# Reshaping a nanobody against TDP-fucosamine acetyltransferase

The target is TDP-fucosamine acetyltransferase from Chlorobiaceae, possibly a single domain of it.

Target sequence: MLLASSFAGIKTGIKHIMHIRQATITDIPFCTELLAELFRQEKEFMPRRDLQETGLEMIINNPGTGTVLVAEPRQGDLAGMLVLLYTVSTALGGKAMLLEDMVVAPAWRRQGVGSALVSHACRYAAQNGFKRITLLTDPDNAAAHHLYERHGFRSSGMKVFRNIVAPEG

Starting nanobody, numbered sequentially along the chain rather than by an antibody scheme: QVQLVESGGGLVQAGGSLRLSCAASRSISSMLEVGWYRQAPGKQRELVADIFSDGSTDYADSVKGRFTIARDNAKNTAYLQMNSLKPEDTAVYYCNALIYDGTTILLWGQGTQVTVSS

Computed backbone of the complex, before any changes:
């Protein structure tokens, strides 16, 4: 009789525990899957796994540059990630960081994973003497704005300018 | 191994009230955030309410004014008071909690059924 197995499957679709931790090199393939999801949502960018792997290796192998946080469920693929990159603020006379590449896997959305990642990032910063966290987010993403504001972020009036630096030839 | 213990679900007539509880199964240093989610058959899961360690709260528009989330930090427990219940509130209700216990841990409860009859 298969009656018991069908009832158990319906109720237990939610994972019971998830740990937020720093990534290691062995997490890189899972992190690139998450980054592919993030970059698919970017309108003019196509994911390049080789570039993403190189960037993640540079961070993970050089702890003075930053850290990668991952949300690890009990079983299965990683549920989410973000990247913290370290900077120095002369205005604050101390360490600061950029928060980038925040992404939650589609199957894990609306379950508190983003809040857990951001909460851990803020605690990590406070515990390690960082004075500020800065992030950039799309101006029309109200859900993300609400999440960050709940965690103490406030919007800035500054504009972002970028120069894609070409090699000298 | 830490688990969330949910209680308070059940069958109630429209206009009635229920109180859900969500507590950690072992003592923990703090409960940073608690969220209540619900999922009705054939519908997507939705956040119903959450409460942060500073006491700030947020509610889905569909429950504002009827549901109240509260926490008792001494007991590591959060409550969802559900008043003026409607048949459309029928769902499995899940809590999750963001807990710091040496590291950051996100926990989910097993879910409890709330059924509102007309």
């Amino acid at each position: 009789m298969l009656l018991a197995s069908s009832f158990a499957g319906i109720k237990t679709g939610i994972k019971h525990i998830m740990h937020i931790r720093q990534a290691t090199i062995t997490d890189i393939p899972f992190c690139t899957e998450l980054l592919a999801e993030l970059f698919r949502q970017e309108k003019e960018f196509m994911p390049r796994r080789d570039l993403q792997e190189t960037g993640l290796e540079m961070i993970i192998n050089n702890p003075g540059t930053g850290t990668v946080l991952v949300a690890e469920p009990r079983q299965g693929d990683l549920a989410g990630m973000l990247v913290l990159l370290y900077t120095v603020s002369t205005a604050l006379g101390g360490k600061a960081m950029l928060l980038e590449d925040m992404v939650v896997a589609p199957a894990w959305r609306r379950q508190g994973v983003g809040s857990a990642l951001v909460s851990h990032a803020c605690r990590y910063a406070a515990q390690n003497g960082f004075k500020r966290i800065t992030l950039l987010t799309d101006p029309d993403n109200a859900a993300a704005h609400h999440l960050y504001e709940r965690h103490g972020f406030r919007s800035s009036g500054m504009k972002v300018f970028r120069n894609i630096v070409a090699p000298e030839g | 191994q830490v688990q969330l213990v949910e209680s308070g679900g059940g069958l109630v007539q429209a206009g009635g009230s229920l109180r859900l509880s969500c507590a950690a199964s072992r003592s923990i240093s703090s409960m940073l955030e608690v969220g209540w989610y619900r999922q009705a058959p054939g519908k997507q899961r939705e956040l119903v309410a959450d409460i942060f360690s500073d006491g700030s709260t947020d509610y889905a528009d569909s429950v504002k004014g009827r549901f109240t989330i509260a926490r008792d930090n001494a007991k590591n427990t959060a409550y969802l008071q559900m008043n003026s219940l409607k048949p459309e509130d029928t769902a499995v209700y899940y809590c999750n909690a963001l807990i710091y216990d040496g590291t950051t841990i996100l926990l989910w409860g097993q879910g409890t059924q709330v059924t509102v009859s007309s």

Every structure described here, and every gain, loss or lack of change in binding, is a computational estimate rather than a measurement.

## CDR3 and CDR1 beside the target's Gly112

The first mutant, p.Leu106Trp in CDR3, is predicted to bind worse than the starting nanobody, which remains the parent sequence. Binder Leu106 forms a backbone hydrogen bond with Met18 in a target strand and nestles among target Met18, Gly112, Val113 and Ala116. Tryptophan keeps that bond but leaves Gly112 and Ala116, reaching instead toward target His16, Trp108 and Gln111. The nanobody shifts, gaining a hydrogen bond from its Glu33 but losing those from its Asn96 and Thr103. The large ring probably cannot fit without displacing its neighbors.

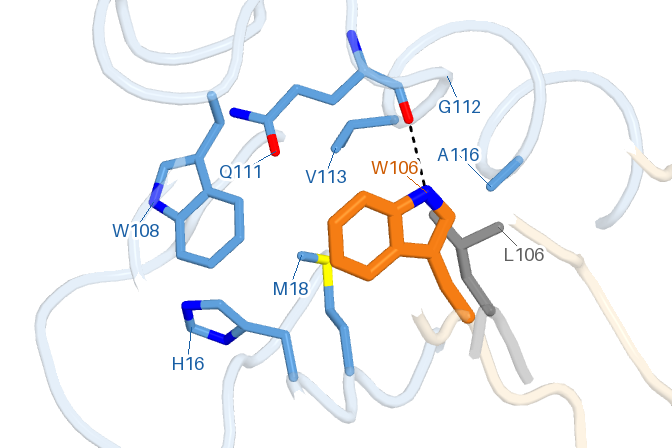
The p.Leu106Trp site near target Met18, Gly112, Val113 and Ala116, with the old side chain in gray, the new one in orange and target residues in blue. Dashes in these pictures mark polar contacts in a single prediction; only those that persist from model to model count as bonds in the text.

In CDR1, p.Glu33Arg is expected to enhance affinity, and this mutant becomes the parent sequence. Glutamate hydrogen-bonds to Ser115 on a target helix, whereas arginine simply rests against it. Binder Thr103 also loses its bond to the backbone of target Ile20, so the contacts offer no clear explanation for the gain.

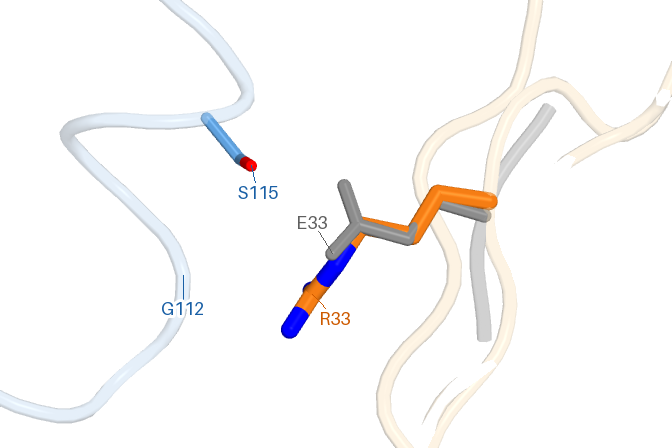
The p.Glu33Arg replacement with target Gly112 and Ser115.

## CDR2 and the target's Arg150

With p.Asp58Gln in CDR2, predicted affinity falls sharply. In the parent sequence, binder Asp58 hydrogen-bonds to target His146 and forms a salt bridge with target Arg150, both helical residues. Glutamine keeps the hydrogen bond but has no charge to pair with the arginine. This suggests that polarity alone is not enough here, and that the negative charge matters.

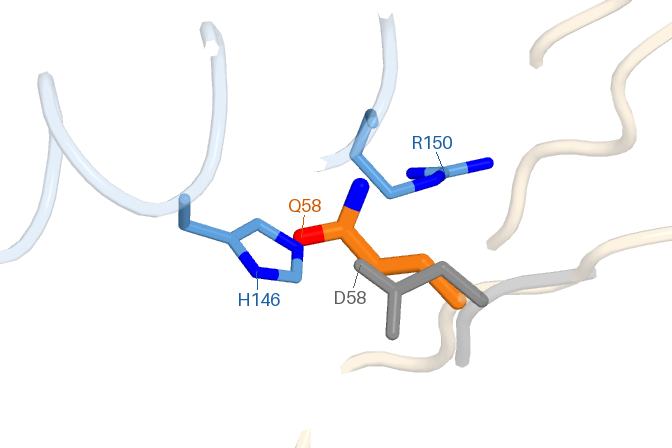
The p.Asp58Gln replacement with target His146 and Arg150.

The CDR2 mutant p.Asp50Asn + p.Ser56Arg is predicted to be very harmful. Binder Asp50 also forms a salt bridge with target Arg150, while Ser56 only grazes it. The mutant cannot be placed reliably on the target, so its contacts are unknown. Removing an acid and adding a base near an arginine could each be unfavorable, but their effects cannot be separated.

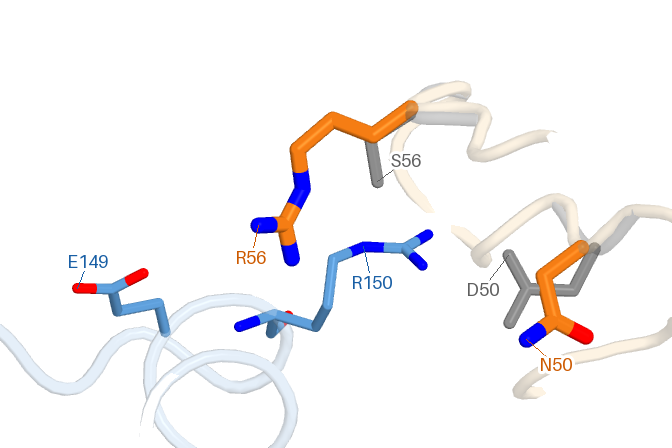
The p.Asp50Asn + p.Ser56Arg mutant overlaid on the parent's pose, with target Glu149 and Arg150.

## The CDR loops along the target's strand and helices

Combining p.Ser56Val in CDR2 with p.Leu106Asn in CDR3 is expected to reduce affinity greatly, and no dependable binding mode emerges. Valine removes a hydroxyl that lies at the fringe of target Arg150. Asparagine puts a polar amide where leucine meets the largely nonpolar patch of target Met18, Gly112, Val113 and Ala116. That mismatch is a plausible cause, although the valine may contribute.

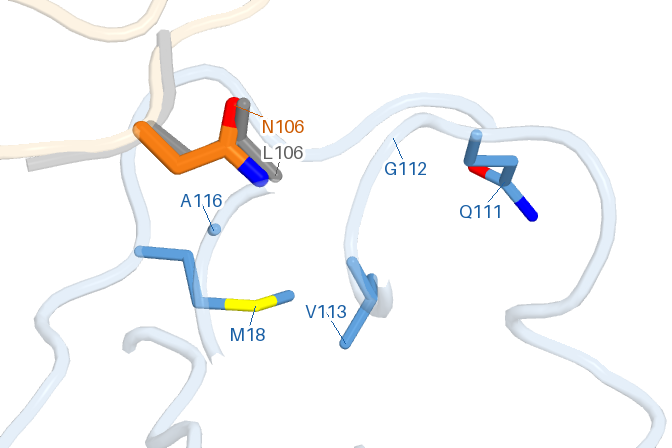
The p.Leu106Asn replacement overlaid on the parent's pose, with target Met18, Gln111, Gly112, Val113 and Ala116.

The CDR3 mutant p.Tyr100Val + p.Thr104Arg is predicted to bind much worse, and its position on the target is uncertain. In the parent sequence, binder Tyr100 lies against target Arg123. Binder Thr104 pairs its backbone with target Ile20, contacts both Ile20 and His120, and hydrogen-bonds to the histidine. Valine offers less surface than tyrosine, while arginine may crowd the threonine's site and brings positive charge toward Arg123. Either could account for the loss.

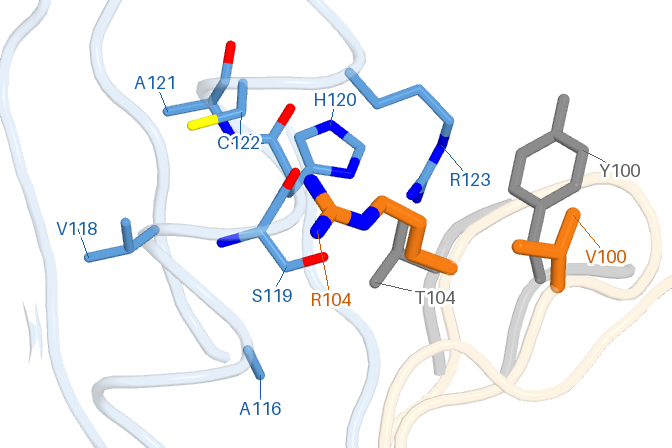
The p.Tyr100Val + p.Thr104Arg mutant overlaid on the parent's pose, with target residues including Ala116, Ser119, His120 and Arg123.

Predicted affinity rises with p.Leu32Asp in CDR1 + p.Asn96Phe in CDR3, and both replacements join Arg33 in the parent sequence. Binder Leu32 only brushes target Ser119 and Arg123, but aspartate forms a salt bridge with that arginine. Binder Asn96 has marginal contact with target Gln111 and Gly112, and phenylalanine makes no lasting contact with the target. Elsewhere, binder Ser30 gains a hydrogen bond to Arg123 and Thr103 recovers its bond to Ile20, while Leu106 loses its packing against Met18. The new charge pair is an attractive explanation, but Phe96 might help by shaping the loop, and neither replacement is tested alone.

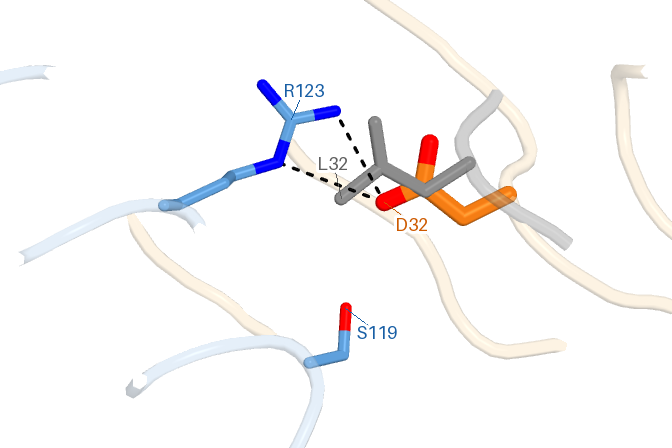
The p.Leu32Asp replacement with target Ser119 and Arg123.

Against this new parent sequence, p.Asp58Thr in CDR2 + p.Leu107Gly in CDR3 is predicted to be very harmful. Threonine loses the aspartate's bonds to target His146 and Arg150, staying only loosely near the latter. Glycine removes the side chain that covers target Ile17 and merely skims the strand. The nanobody shifts, and binder Phe52 parts from target His151. Losing the acid fits the p.Asp58Gln result, but lost nonpolar contact and a more flexible backbone may add to the cost.

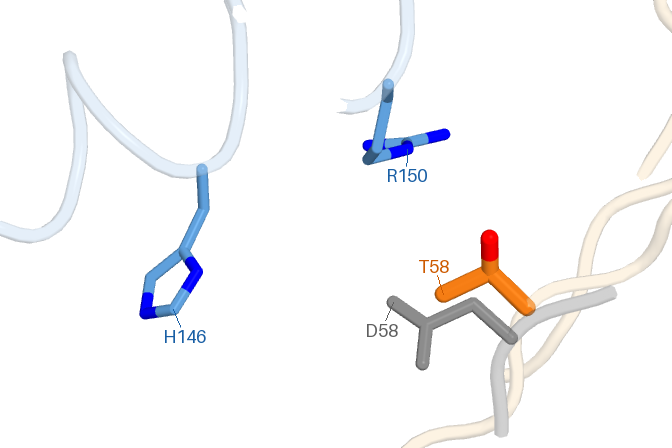
The p.Asp58Thr replacement with target His146 and Arg150.

## CDR3 at the target's Val113 and Ala116

The single replacement p.Leu106Asp is expected to reduce affinity severely, leaving no trustworthy model of the complex. In the parent sequence, this leucine sits against target Gly112, Val113 and Ala116 while its backbone bonds to Met18. An aspartate there would probably have to shed water with no positive partner to compensate.

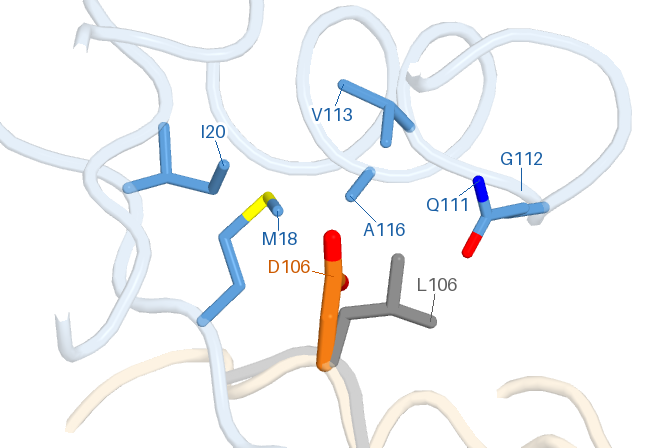
The p.Leu106Asp replacement overlaid on the parent's pose, with target residues including Met18, Gly112, Val113 and Ala116.

At the same position, p.Leu106Phe is predicted to bind far worse. Phenylalanine keeps the backbone bond and the contacts with target Gly112 and Ala116, and adds contacts with Met18 and Gln111. However, it leaves Val113, and the binder's framework Trp108 loses its hydrogen bond to the Gln111 backbone. Together, the replacements at this position suggest that the site needs leucine's branched shape as well as its nonpolar character.

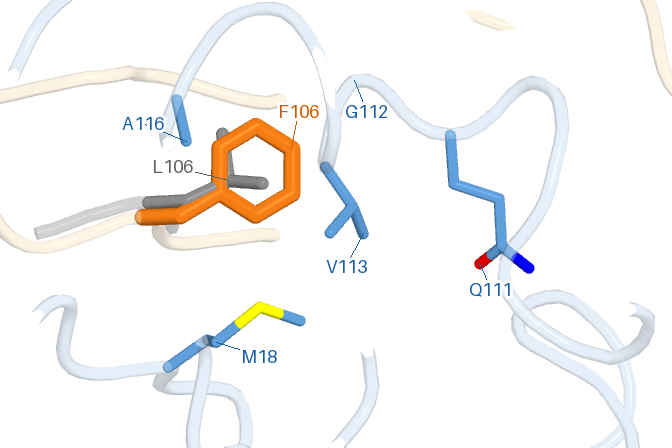
The p.Leu106Phe replacement with target Met18, Gln111, Gly112, Val113 and Ala116.

## The helical surface from the target's Ser115 to His151

In CDR3, p.Tyr100Asp is predicted to be harmful. Binder Tyr100 lies along target Arg123 and, in the current parent sequence, hydrogen-bonds to Gln127. Aspartate stays against Arg123 and forms a salt bridge with it, but the Gln127 bond disappears, as does the bond from binder Ser30 to Arg123. Because binder Asp32 already pairs with this arginine, another acid may add too little to make up for the tyrosine.

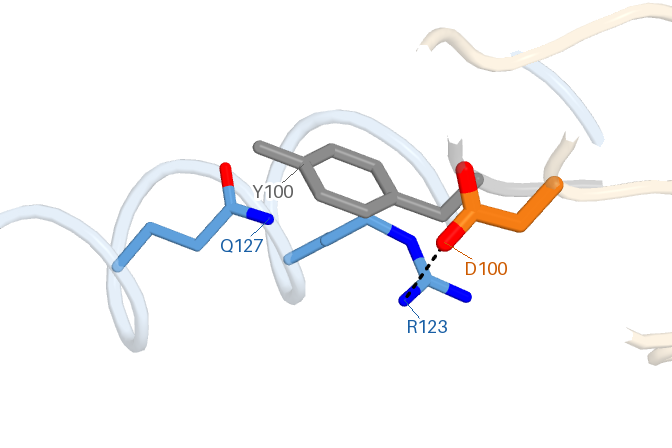
The p.Tyr100Asp replacement with target Arg123 and Gln127.

For p.Phe52Arg in CDR2 + p.Tyr100Phe in CDR3, predicted affinity drops steeply. Binder Phe52 rests against target Arg150 and His151, whereas arginine has only glancing contact with the like-charged Arg150. Phe100 still meets target Arg123 but lacks the hydroxyl that bonds to Gln127. The nanobody moves, and its Ser30 and Asp32 lose their bonds to Arg123, as does its Asp58 to His146. New hydrogen bonds from binder Asp32 and Arg33 apparently do not compensate. Repulsion at position 52 is plausible but is not isolated here.

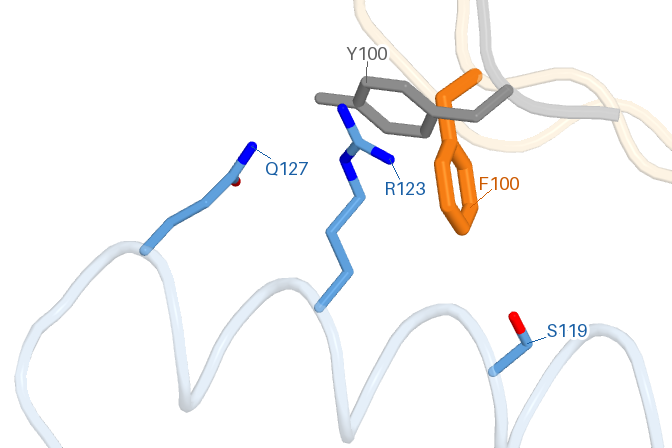
The p.Tyr100Phe replacement with target Ser119, Arg123 and Gln127.

The pairing of p.Ser30Asn in CDR1 with p.Asp58Lys in CDR2 is expected to reduce affinity. Asparagine loses the serine's hydrogen bond to target Arg123, and lysine makes only faint contact with target His146 and Arg150, forming none of the aspartate's bonds. This again fits a preference for an acid at binder position 58. The contacts do not explain why this charge reversal costs less than glutamine did in an earlier parent sequence.

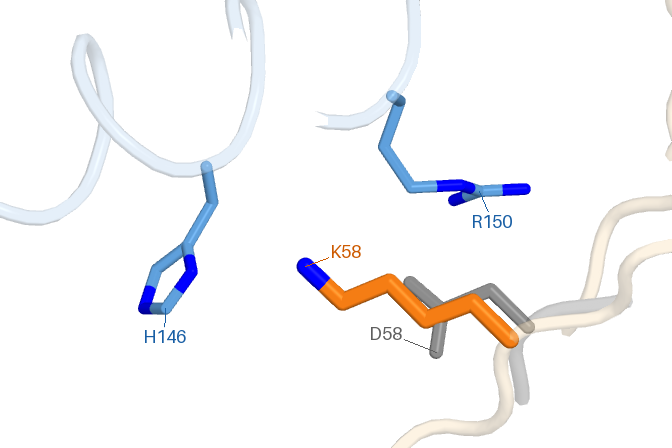
The p.Asp58Lys replacement with target His146 and Arg150.

The CDR1 mutant p.Asp32Asn + p.Arg33Ile is predicted to be harmless, leaving binding about the same, and the parent sequence is retained. Asparagine gives up the salt bridge to target Arg123 and just brushes Ser119. At position 33, arginine's light contact with target Gly112 and Ser115 becomes isoleucine's light contact with Ser115 and His151. Hydrogen bonds from binder Ser30, Tyr100 and Thr103 also vanish. The contacts do not explain why these losses cost so little, but the result cautions against treating the Asp32 salt bridge as essential.

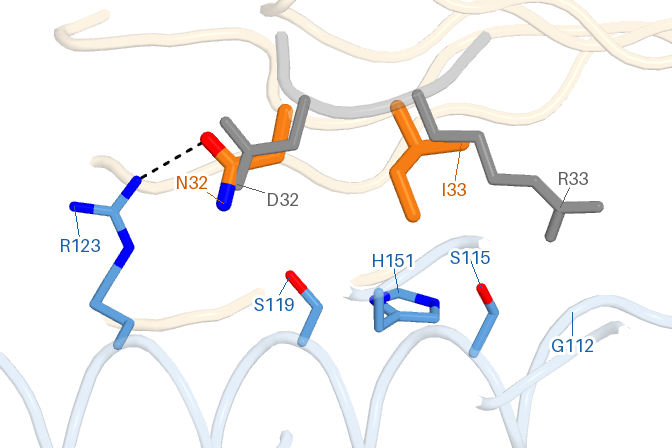
The p.Asp32Asn + p.Arg33Ile mutant with target Gly112, Ser115, Ser119, Arg123 and His151.

With p.Asp32Lys alone, the nanobody is predicted to bind much worse and has no well-defined placement. Lysine puts a positive charge where aspartate pairs with target Arg123, so repulsion is a likely cause. Since leucine and asparagine are both accommodated in other sequences, avoiding positive charge may matter more at binder position 32 than supplying negative charge.

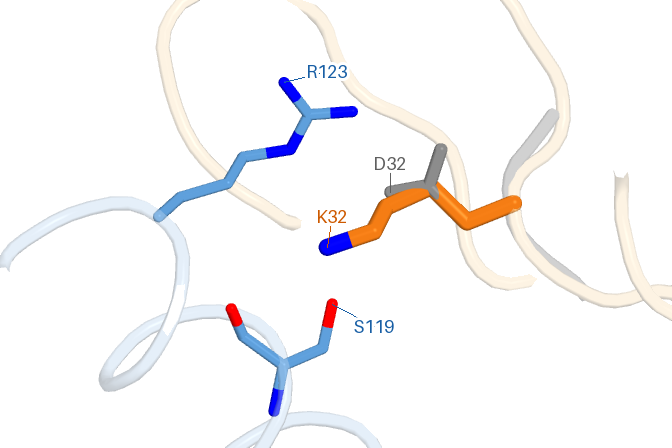
The p.Asp32Lys replacement overlaid on the parent's pose, with target Ser119 and Arg123.

## CDR3 between the target's Ile20 and His120

Predicted affinity falls with p.Thr104Ile. Isoleucine keeps the threonine's packing against target Ile20 and His120 and extends to Ala116, Ser119 and Arg123, while binder Leu98 gains contact with target Ser115. However, the hydrogen bond to His120 and the backbone pairing with Ile20 are lost, along with the bond from binder Thr103 to Ile20. A small hydroxyl-bearing residue seems to hold the loop against the strand in a way that extra nonpolar surface cannot replace.

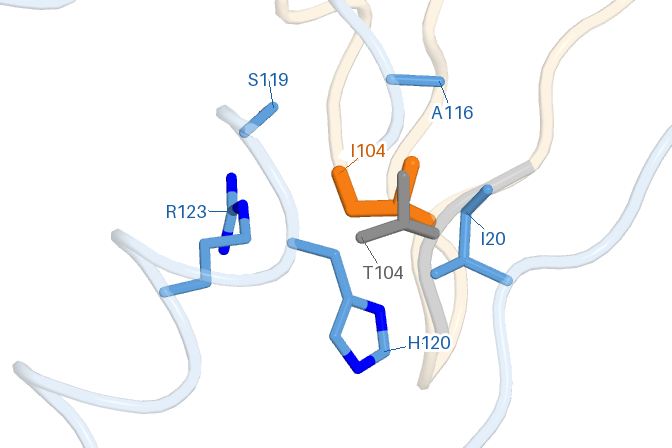
The p.Thr104Ile replacement with target Ile20, Ala116, Ser119, His120 and Arg123.

## What the predictions favor on this target

The best design carries p.Leu32Asp + p.Glu33Arg + p.Asn96Phe. It is predicted to bind far better than the starting nanobody, and its interface is modelled with confidence.

Final sequence: QVQLVESGGGLVQAGGSLRLSCAASRSISSMDRVGWYRQAPGKQRELVADIFSDGSTDYADSVKGRFTIARDNAKNTAYLQMNSLKPEDTAVYYCFALIYDGTTILLWGQGTQVTVSS

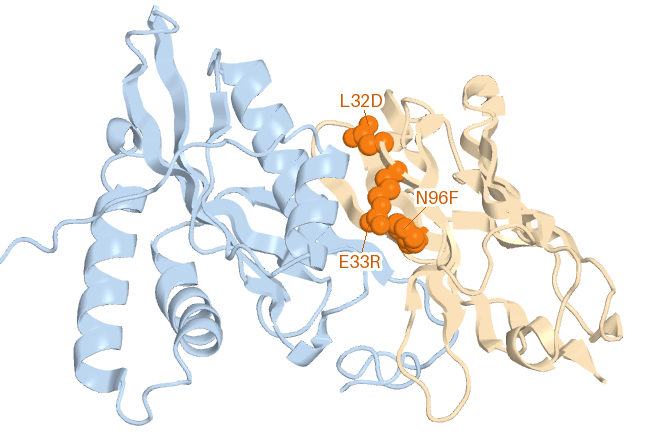
The whole final complex, with the target in pale blue, the binder in pale orange and side chains that differ from the start as orange spheres.

The predictions favor a binder that runs along the target's strand, with Thr104, Leu106 and framework Trp108 pairing their backbones with target Ile20, Met18 and His16. Position 104 does best with a small residue that can hydrogen-bond to target His120. Position 106 favors leucine against target Gly112, Val113 and Ala116, with aromatic rings and an acid both faring worse. Binder Leu107 covers target Ile17, and framework Tyr37 and Arg45 meet the target loop around Gln111, though none of these is tested alone.

Around target Arg150, the models favor acidic and aromatic partners. The evidence is clearest for binder Asp58, while Asp50 and Phe52 are supported only by combined replacements. Near target Arg123, they favor Tyr100 and an acidic or neutral residue at position 32. Arginine is preferred to glutamate at position 33, and Phe96 belongs to the best design, but the contacts explain neither.

The changes to avoid, on these predictions, are positive charges facing either target arginine, loss of the CDR2 acids, and added bulk or charge where CDR3 meets the strand. A new salt bridge or a wider contact surface is no guarantee of better predicted binding when it displaces interactions already in place.